# Side chains at the interface of a nanobody and a DUF960 protein

Our target was the DUF960 domain-containing protein from Turicibacter.

Target sequence: MEMKKYMTRGVQECIPFDLVVLMWQMYDRCKEEMNPCDYLHVFQLKRLEGEVLNQEITHKQEVPEYERTYVINIDHPITEKVYVIENEDYVTMLLANEY

Starting nanobody, numbered sequentially along the chain: QVQLVESGGGLVQPGGSLRLSCAASGFNFSYYRMNWVRQPPGKGLEWVSGINPDGDSTTYADSVEGRFTIIRDNDKKMVYLQMTSLKTEDTAVYYCAKDRYYKGPFRWIRVIEISEGQGTQVTVSS

Computed backbone of the complex, before any changes:
């Protein structure tokens, strides 16, 4: 079940590394809880206006249905849509506009 | 199964009071910092208040300090939010949530997880 993890240049250049690491951990949690899992995971990143909590992350998959929302404080909050897509041998994180 | 069930919301006039309740199950409640987070209509999530595991340290957003009080009962696995002097801008769906720590590349990152629960609606209106 352990797949090699990759990310696109777009993710590397645009997404704060703290969020990349968190999204991988959220993905791993979903894989543990929802066996089997969907091949497509959607992470909606949303900048919030609050000083204490300034970043929202919503992790979704369609089949089986799974949705969790997290709020955190990070240095560089961002609004972006990120996919994590499984293939047979590997899993890739990419921006939605790279799909 | 981690469950957090909010209740106690309703319609109230400005200046009024409400007490929100949160019933927790499925985890070691007394080990975790607990929070209230709200979502005003058409806006993003906003942190309201937090309370440490022992209940001896509480924190509040500036907008509610002096008006809201967070309380926990570890024996009953309950969190409460006592709200007074309510204003129209307090109108929101209120969620209770626990802290979870994720290991970041250089530090531990505190994350507040909102379960897919219903929350409880508070409406402050004349």
């Amino acid at each position: 079940m352990e797949m090699k993890k990759y990310m696109t240049r777009g993710v590397q250049e645009c997404i704060p590394f703290d969020l990349v690491v968190l999204m991988w951990q959220m993905y791993d949690r979903c894989k543990e809880e929802m066996n089997p899992c969907d091949y497509l995971h959607v992470f909606q990143l949303k900048r919030l206006e609050g000083e204490v909590l300034n970043q929202e992350i919503t992790h979704k998959q369609e089949v089986p249905e799974y949705e969790r929302t997290y709020v955190i404080n990070i240095d560089h909050p961002i609004t972006e849509k990120v996919y994590v897509i499984e293939n047979e041998d590997y899993v890739t994180m990419l921006l939605a506009n790279e799909y | 199964q981690v469950q957090l069930v909010e209740s106690g919301g309703g319609l109230v006039q400005p200046g009024g009071s409400l007490r929100l309740s949160c019933a927790a199950s499925g985890f070691n409640f007394s080990y975790y910092r607990m929070n209230w987070v709200r979502q005003p209509p058409g806006k993003g999530l906003e942190w309201v208040s937090g309370i440490n595991p022992d209940g001896d340290s509480t924190t509040y957003a500036d907008s509610v300090e002096g008006r809201f009080t967070i309380i926990r009962d570890n024996d009953k696995k309950m969190v409460y939010l006592q709200m007074t002097s309510l204003k129209t801008e307090d109108t929101a769906v209120y969620y209770c949530a626990k802290d979870r720590y994720y290991k970041g590349p250089f530090r531990w990152i505190r994350v507040i997880e909102i379960s897919e629960g219903q929350g409880t609606q508070v409406t402050v209106s004349s």

Every structure here was predicted, and every change in binding was computed from those structures rather than measured.

## The target's strand around Val71

We begin with I112L, a variant predicted to bind about as strongly as the starting design. The binder's Ile112 lay against the target's Leu53 and Val71 and made a backbone-to-backbone hydrogen bond with Val71. Leucine, equally large and nonpolar, preserved all of that. The starting design remained the reference, meaning the best design so far, on which each new variant was built.

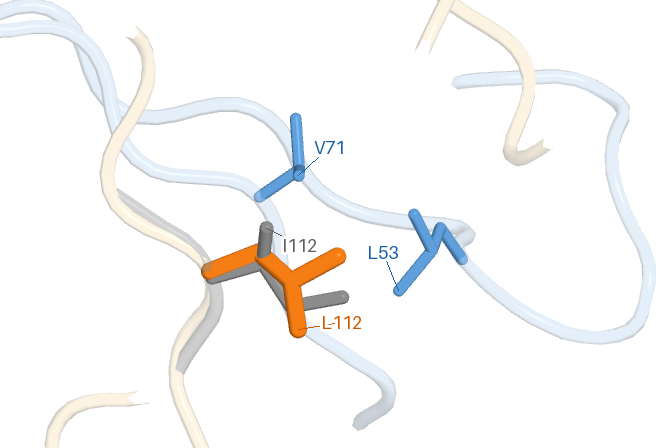
I112L beside the target's Leu53 and Val71, with the old side chain in gray, the new one in orange and target residues in blue. In every panel, a dashed line is a polar contact in that particular model; the text goes by what most predictions agree on, which may be fewer bonds.

One position back, V111L rendered the binder far less potent in the prediction. Its Val111 had nestled against the target's Tyr70 and Ile72, whereas the leucine variant could not be placed on the target with confidence. Perhaps the longer side chain did not fit, but that is only an inference. Valine stayed.

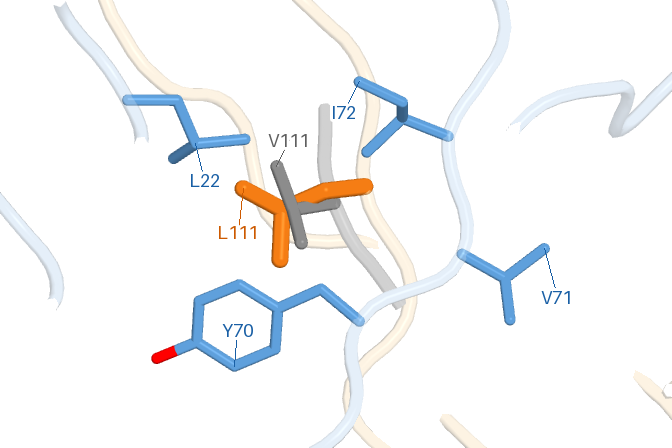
V111L among the target's Leu22, Tyr70, Val71 and Ile72.

## The target's helix at Arg29 and the nearby strand

Carrying R100L, the binder improved on the reference in predicted binding. Its Arg100 had held a positive charge close to the target's Arg29, which is also positive. The neutral leucine only grazed that residue, so the gain probably came from relieving repulsion more than from new packing. This variant became the reference.

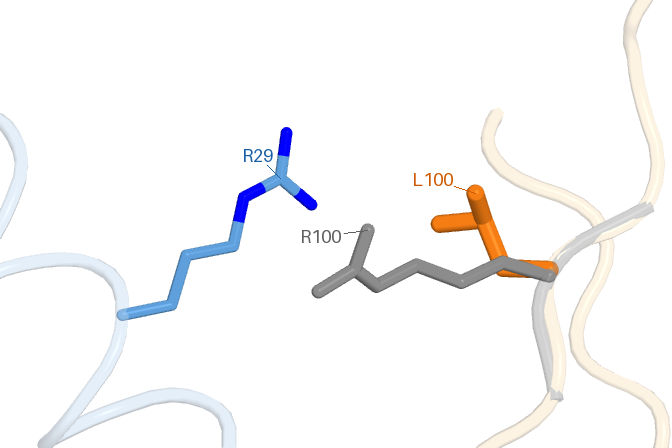
R100L next to the target's Arg29.

Next came V111F, and this binder was expected to bind much more weakly than the reference. Valine's fit against the target's Tyr70 and Ile72 gave way to a complex too uncertain to interpret. Phenylalanine and leucine are both hydrophobic, so that property alone was apparently not enough here.

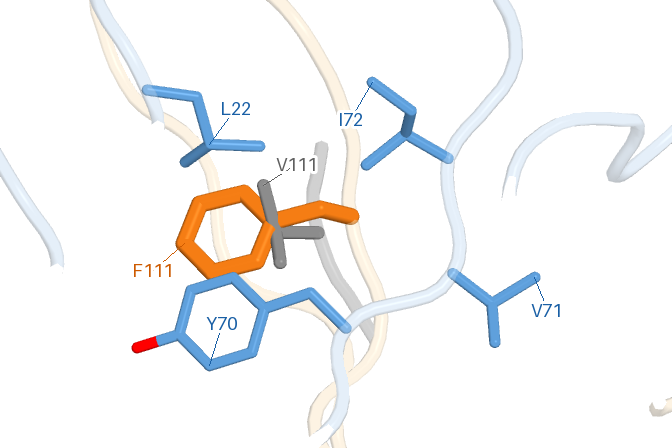
V111F with the target's Leu22, Tyr70, Val71 and Ile72 around it.

Y102K made the binder less potent, as modelled. Its Tyr102 had rested on Leu22 and Gln25 of the target's helix and hydrogen-bonded to Arg29. Lysine reached the target's Leu22 and Tyr70, but brought a positive charge near Arg29, plausibly restoring the kind of repulsion that R100L had removed.

Elsewhere, the binder's Phe106 met the target's Phe17 and its Arg107 bonded to the backbone of the target's Asn73, while its Ile112 lost packing against the target's Val71. Notice that new contacts did not guarantee a better variant. Tyrosine was retained.

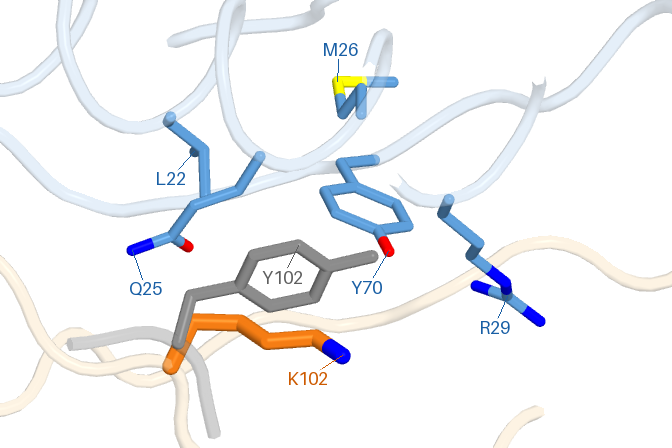
Y102K facing the target's Leu22, Gln25, Met26, Arg29 and Tyr70.

## The hydrophobic surface from the target's Leu53 to Ile72

With I112L, now on top of R100L, the binder was essentially unchanged in computed binding. Leucine kept the backbone hydrogen bond and the packing with the target's Val71, but gave up isoleucine's contact with Leu53. The binder's Tyr102 meanwhile picked up the target's Met26. These shifts brought no clear advantage, and the reference stood.

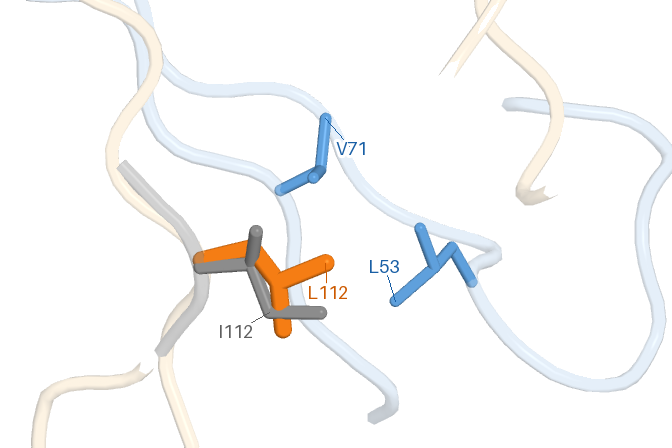
I112L near Leu53 and Val71 of the target.

When I112F was evaluated, the binder was predicted to bind more weakly than the reference. Phenylalanine still touched the target's Leu53 and held the backbone bond to Val71, but no longer packed against Val71. The binder's Trp47 also came away from the target's Val52 and Leu53.

Near the target's Arg29, the binder's Tyr102 lost its hydrogen bond and its Lys98 brought in a like charge, although its Leu100 and Tyr102 gained contacts with the target's Tyr70 and Met26, respectively. One reading is that the bulky ring nudged the whole interface out of position. It was not kept.

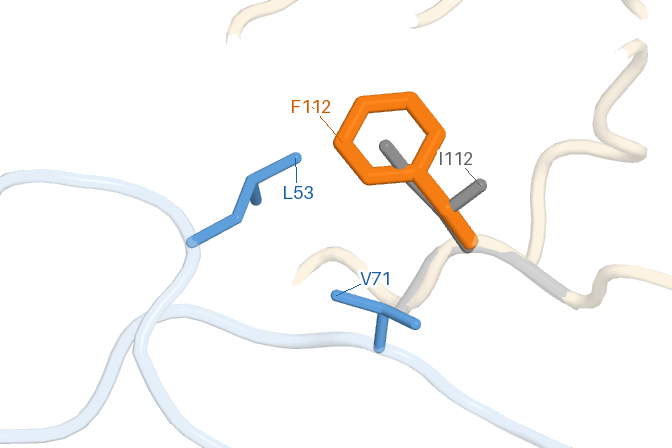
I112F alongside the target's Leu53 and Val71.

I112V left the binder neither clearly more nor less potent in the model. Valine reproduced isoleucine's contacts with the target's Leu53 and Val71, backbone bond included. This position seemed to tolerate a slightly smaller aliphatic side chain, though the reference kept isoleucine.

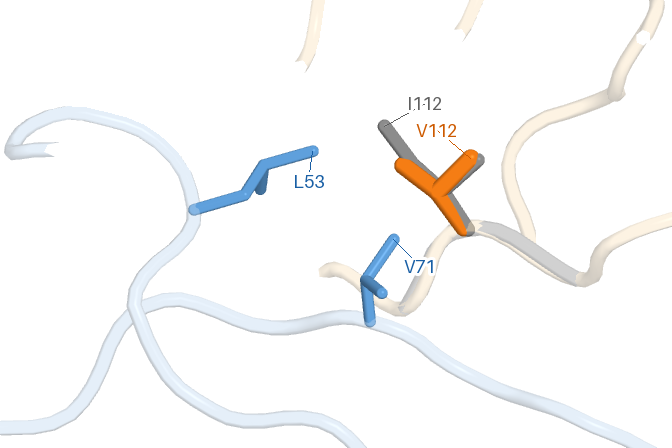
I112V with the target's Leu53 and Val71.

Bearing V111T, the binder was severely impaired in predicted binding relative to the reference. Yet threonine sat against the target's Tyr70 and Ile72, just as valine had. The binder's Tyr102 gained the target's Tyr70, and its Ile114 lost packing with the target's Thr69.

Why so large a drop? Threonine has nearly valine's shape, with a hydroxyl in place of a methyl group. The likely cost was burying that polar group against a nonpolar surface. The substitution was dropped.

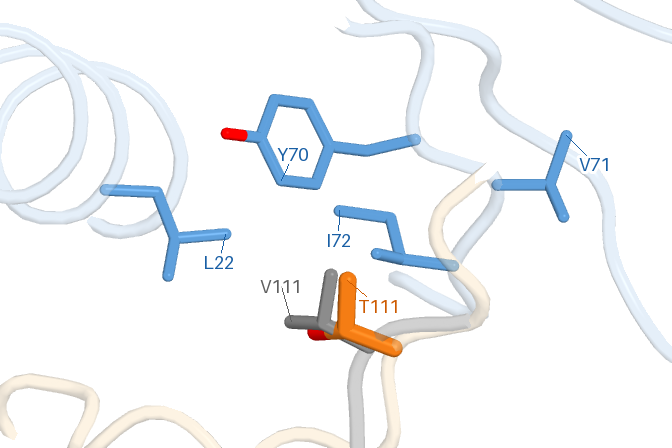
V111T amid the target's Leu22, Tyr70, Val71 and Ile72.

## The target's helix and strand, and the periphery

We turn to Y102T, which gave a binder computed to bind far more weakly than the reference. No reliable bound arrangement emerged, so there were no new contacts to inspect. Threonine may simply have been too short and polar to cover the target's Leu22 and Gln25 as the tyrosine ring had. The reference was unchanged.

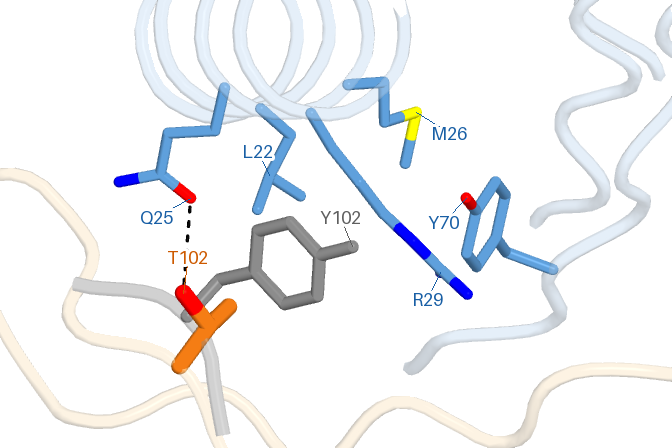
Y102T by the target's Leu22, Gln25, Met26, Arg29 and Tyr70.

R33G rendered the binder more potent, according to the prediction. Neither the binder's Arg33 nor the glycine made any persistent contact with the target, and the only change was that the binder's Tyr102 lost its hydrogen bond to the target's Arg29. The contacts did not explain this gain, though they suggested that the bond was dispensable. The reference now carried R33G and R100L.

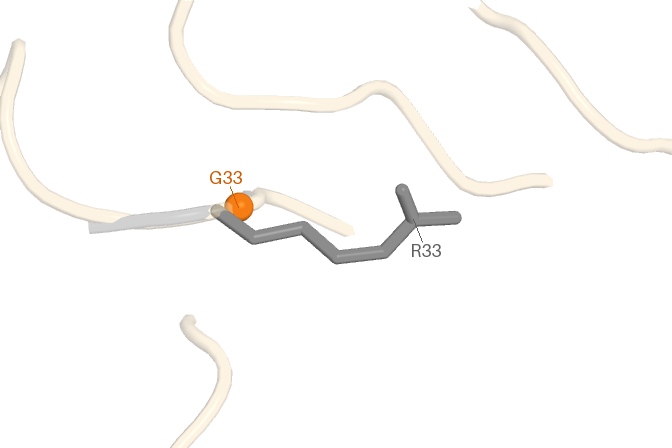
R33G, with no target residue near enough to be drawn.

Carrying V111G, the binder fell far below this reference in expected binding, and its position on the target was uncertain. Glycine removed the side chain that had met the target's Tyr70 and Ile72, and it may also have loosened the binder's backbone. Valine stayed, having fared much better than larger, smaller and more polar alternatives.

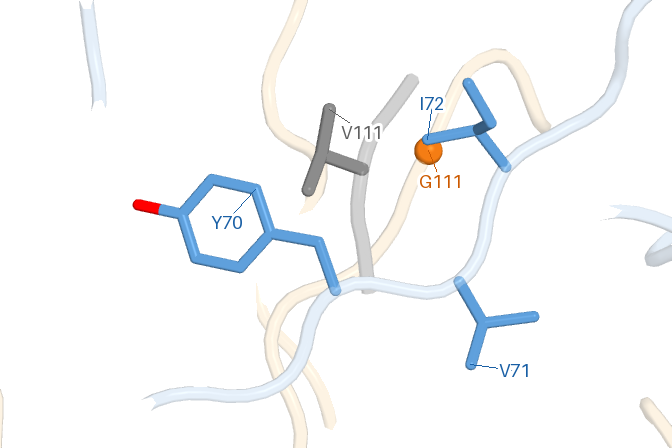
V111G opposite the target's Tyr70, Val71 and Ile72.

R107L was evaluated next, and the binder was modelled as binding about as strongly as the reference. Its Arg107 had formed a salt bridge with the target's Asp18, while leucine found no lasting partner. The binder's Val111 and Glu116 gained contacts with the target's Leu22 and Arg68, respectively. These may have compensated, or the bridge may have been worth little, as is common for salt bridges exposed to water. Arginine remained.

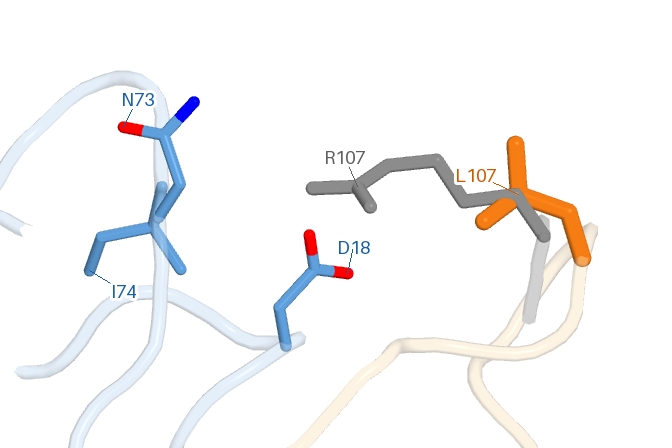
R107L near the target's Asp18, Asn73 and Ile74.

I112L, this time alongside R33G and R100L, raised the binder's predicted potency. Leucine held the backbone bond and packing with the target's Val71 and let go of Leu53, while the binder's Glu116 settled against the target's Arg68.

That added contact had also appeared with R107L without a net gain, so it was at most a partial explanation. The same substitution had been neutral in earlier backgrounds, which suggests that its value depended on the rest of the sequence. This variant became the reference.

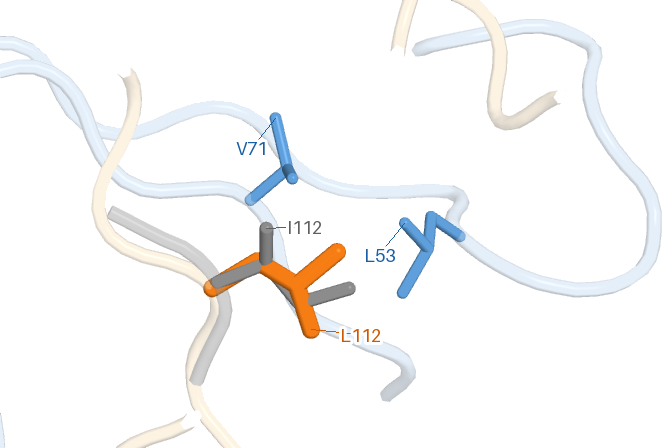
I112L shown with Leu53 and Val71 of the target.

With L112D, the binder was greatly impaired in computed binding. Leucine had packed and hydrogen-bonded with the target's Val71, but the aspartate variant yielded no trustworthy complex. A carboxylate is costly to strip of water, and this hydrophobic patch presumably offered little in return. Leucine was kept.

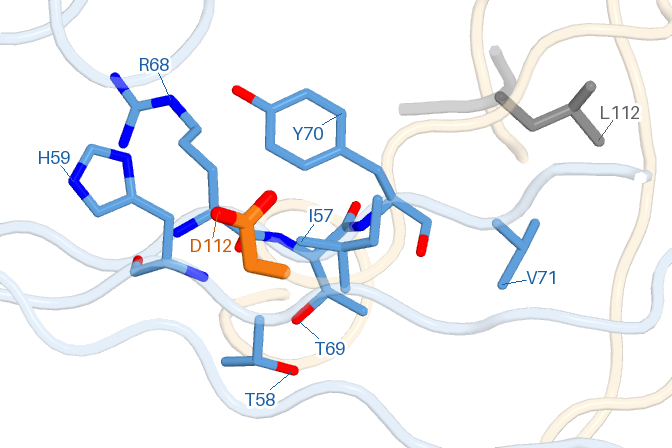
L112D laid onto the earlier design's pose, with target residues including His59, Arg68, Thr69, Tyr70 and Val71.

On evaluation, Y102L gave a binder predicted to bind more weakly than the reference. Leucine touched the target's Leu22 and Gln25, as tyrosine had. The binder's Leu45 gained the target's Glu56, and its Glu116 lost packing against the target's Arg68. Tyrosine's hydrogen bond was already absent from the reference, so its advantage over leucine, and perhaps over lysine and threonine too, plausibly lay in its broad aromatic surface. Tyrosine stayed.

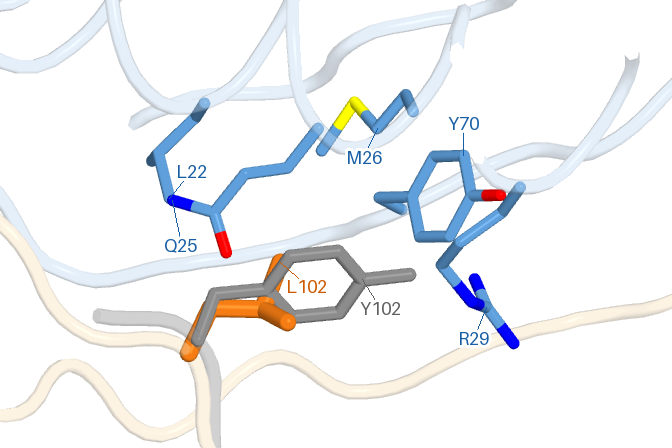
Y102L among the target's Leu22, Gln25, Met26, Arg29 and Tyr70.

## The interface as a whole

The best design of the series carried R33G, R100L and I112L. It was predicted to bind far better than the start, and its interface was modelled with confidence.

Final sequence: QVQLVESGGGLVQPGGSLRLSCAASGFNFSYYGMNWVRQPPGKGLEWVSGINPDGDSTTYADSVEGRFTIIRDNDKKMVYLQMTSLKTEDTAVYYCAKDLYYKGPFRWIRVLEISEGQGTQVTVSS

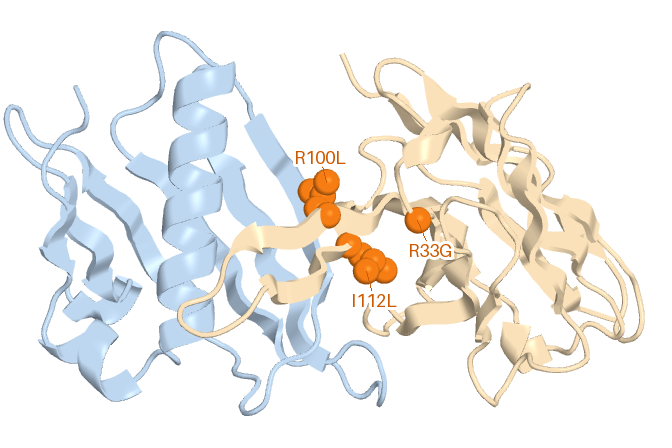
The final complex, with the target in pale blue, the binder in pale orange and the side chains that differ from the start as orange spheres.

So what did this target want from a binder? The predictions favored a segment running along its strand, with the binder's Leu112 and Ile114 making backbone hydrogen bonds to the target's Val71 and Thr69. Binder position 111 was the most demanding of those varied, calling for compact, nonpolar valine against the target's Tyr70 and Ile72. Position 112 accepted aliphatic side chains, with leucine preferred over isoleucine in the final background. At position 102, tyrosine did best against the target's helix.

Other contacts supported the model but were never varied. The binder's Leu45, Trp47, Pro105 and Ile109 supplied hydrophobic packing. Its Glu113 formed salt bridges with the target's Arg29 and Arg68, and its Glu116 also paired with Arg68.

Finally, the predictions favored neutral leucine over arginine at binder position 100 and, for reasons the contacts left open, glycine at 33. They argued against positive charge near the target's Arg29, a change of size or polarity at binder position 111, an aromatic ring or an acid at 112, and giving up the ring at 102.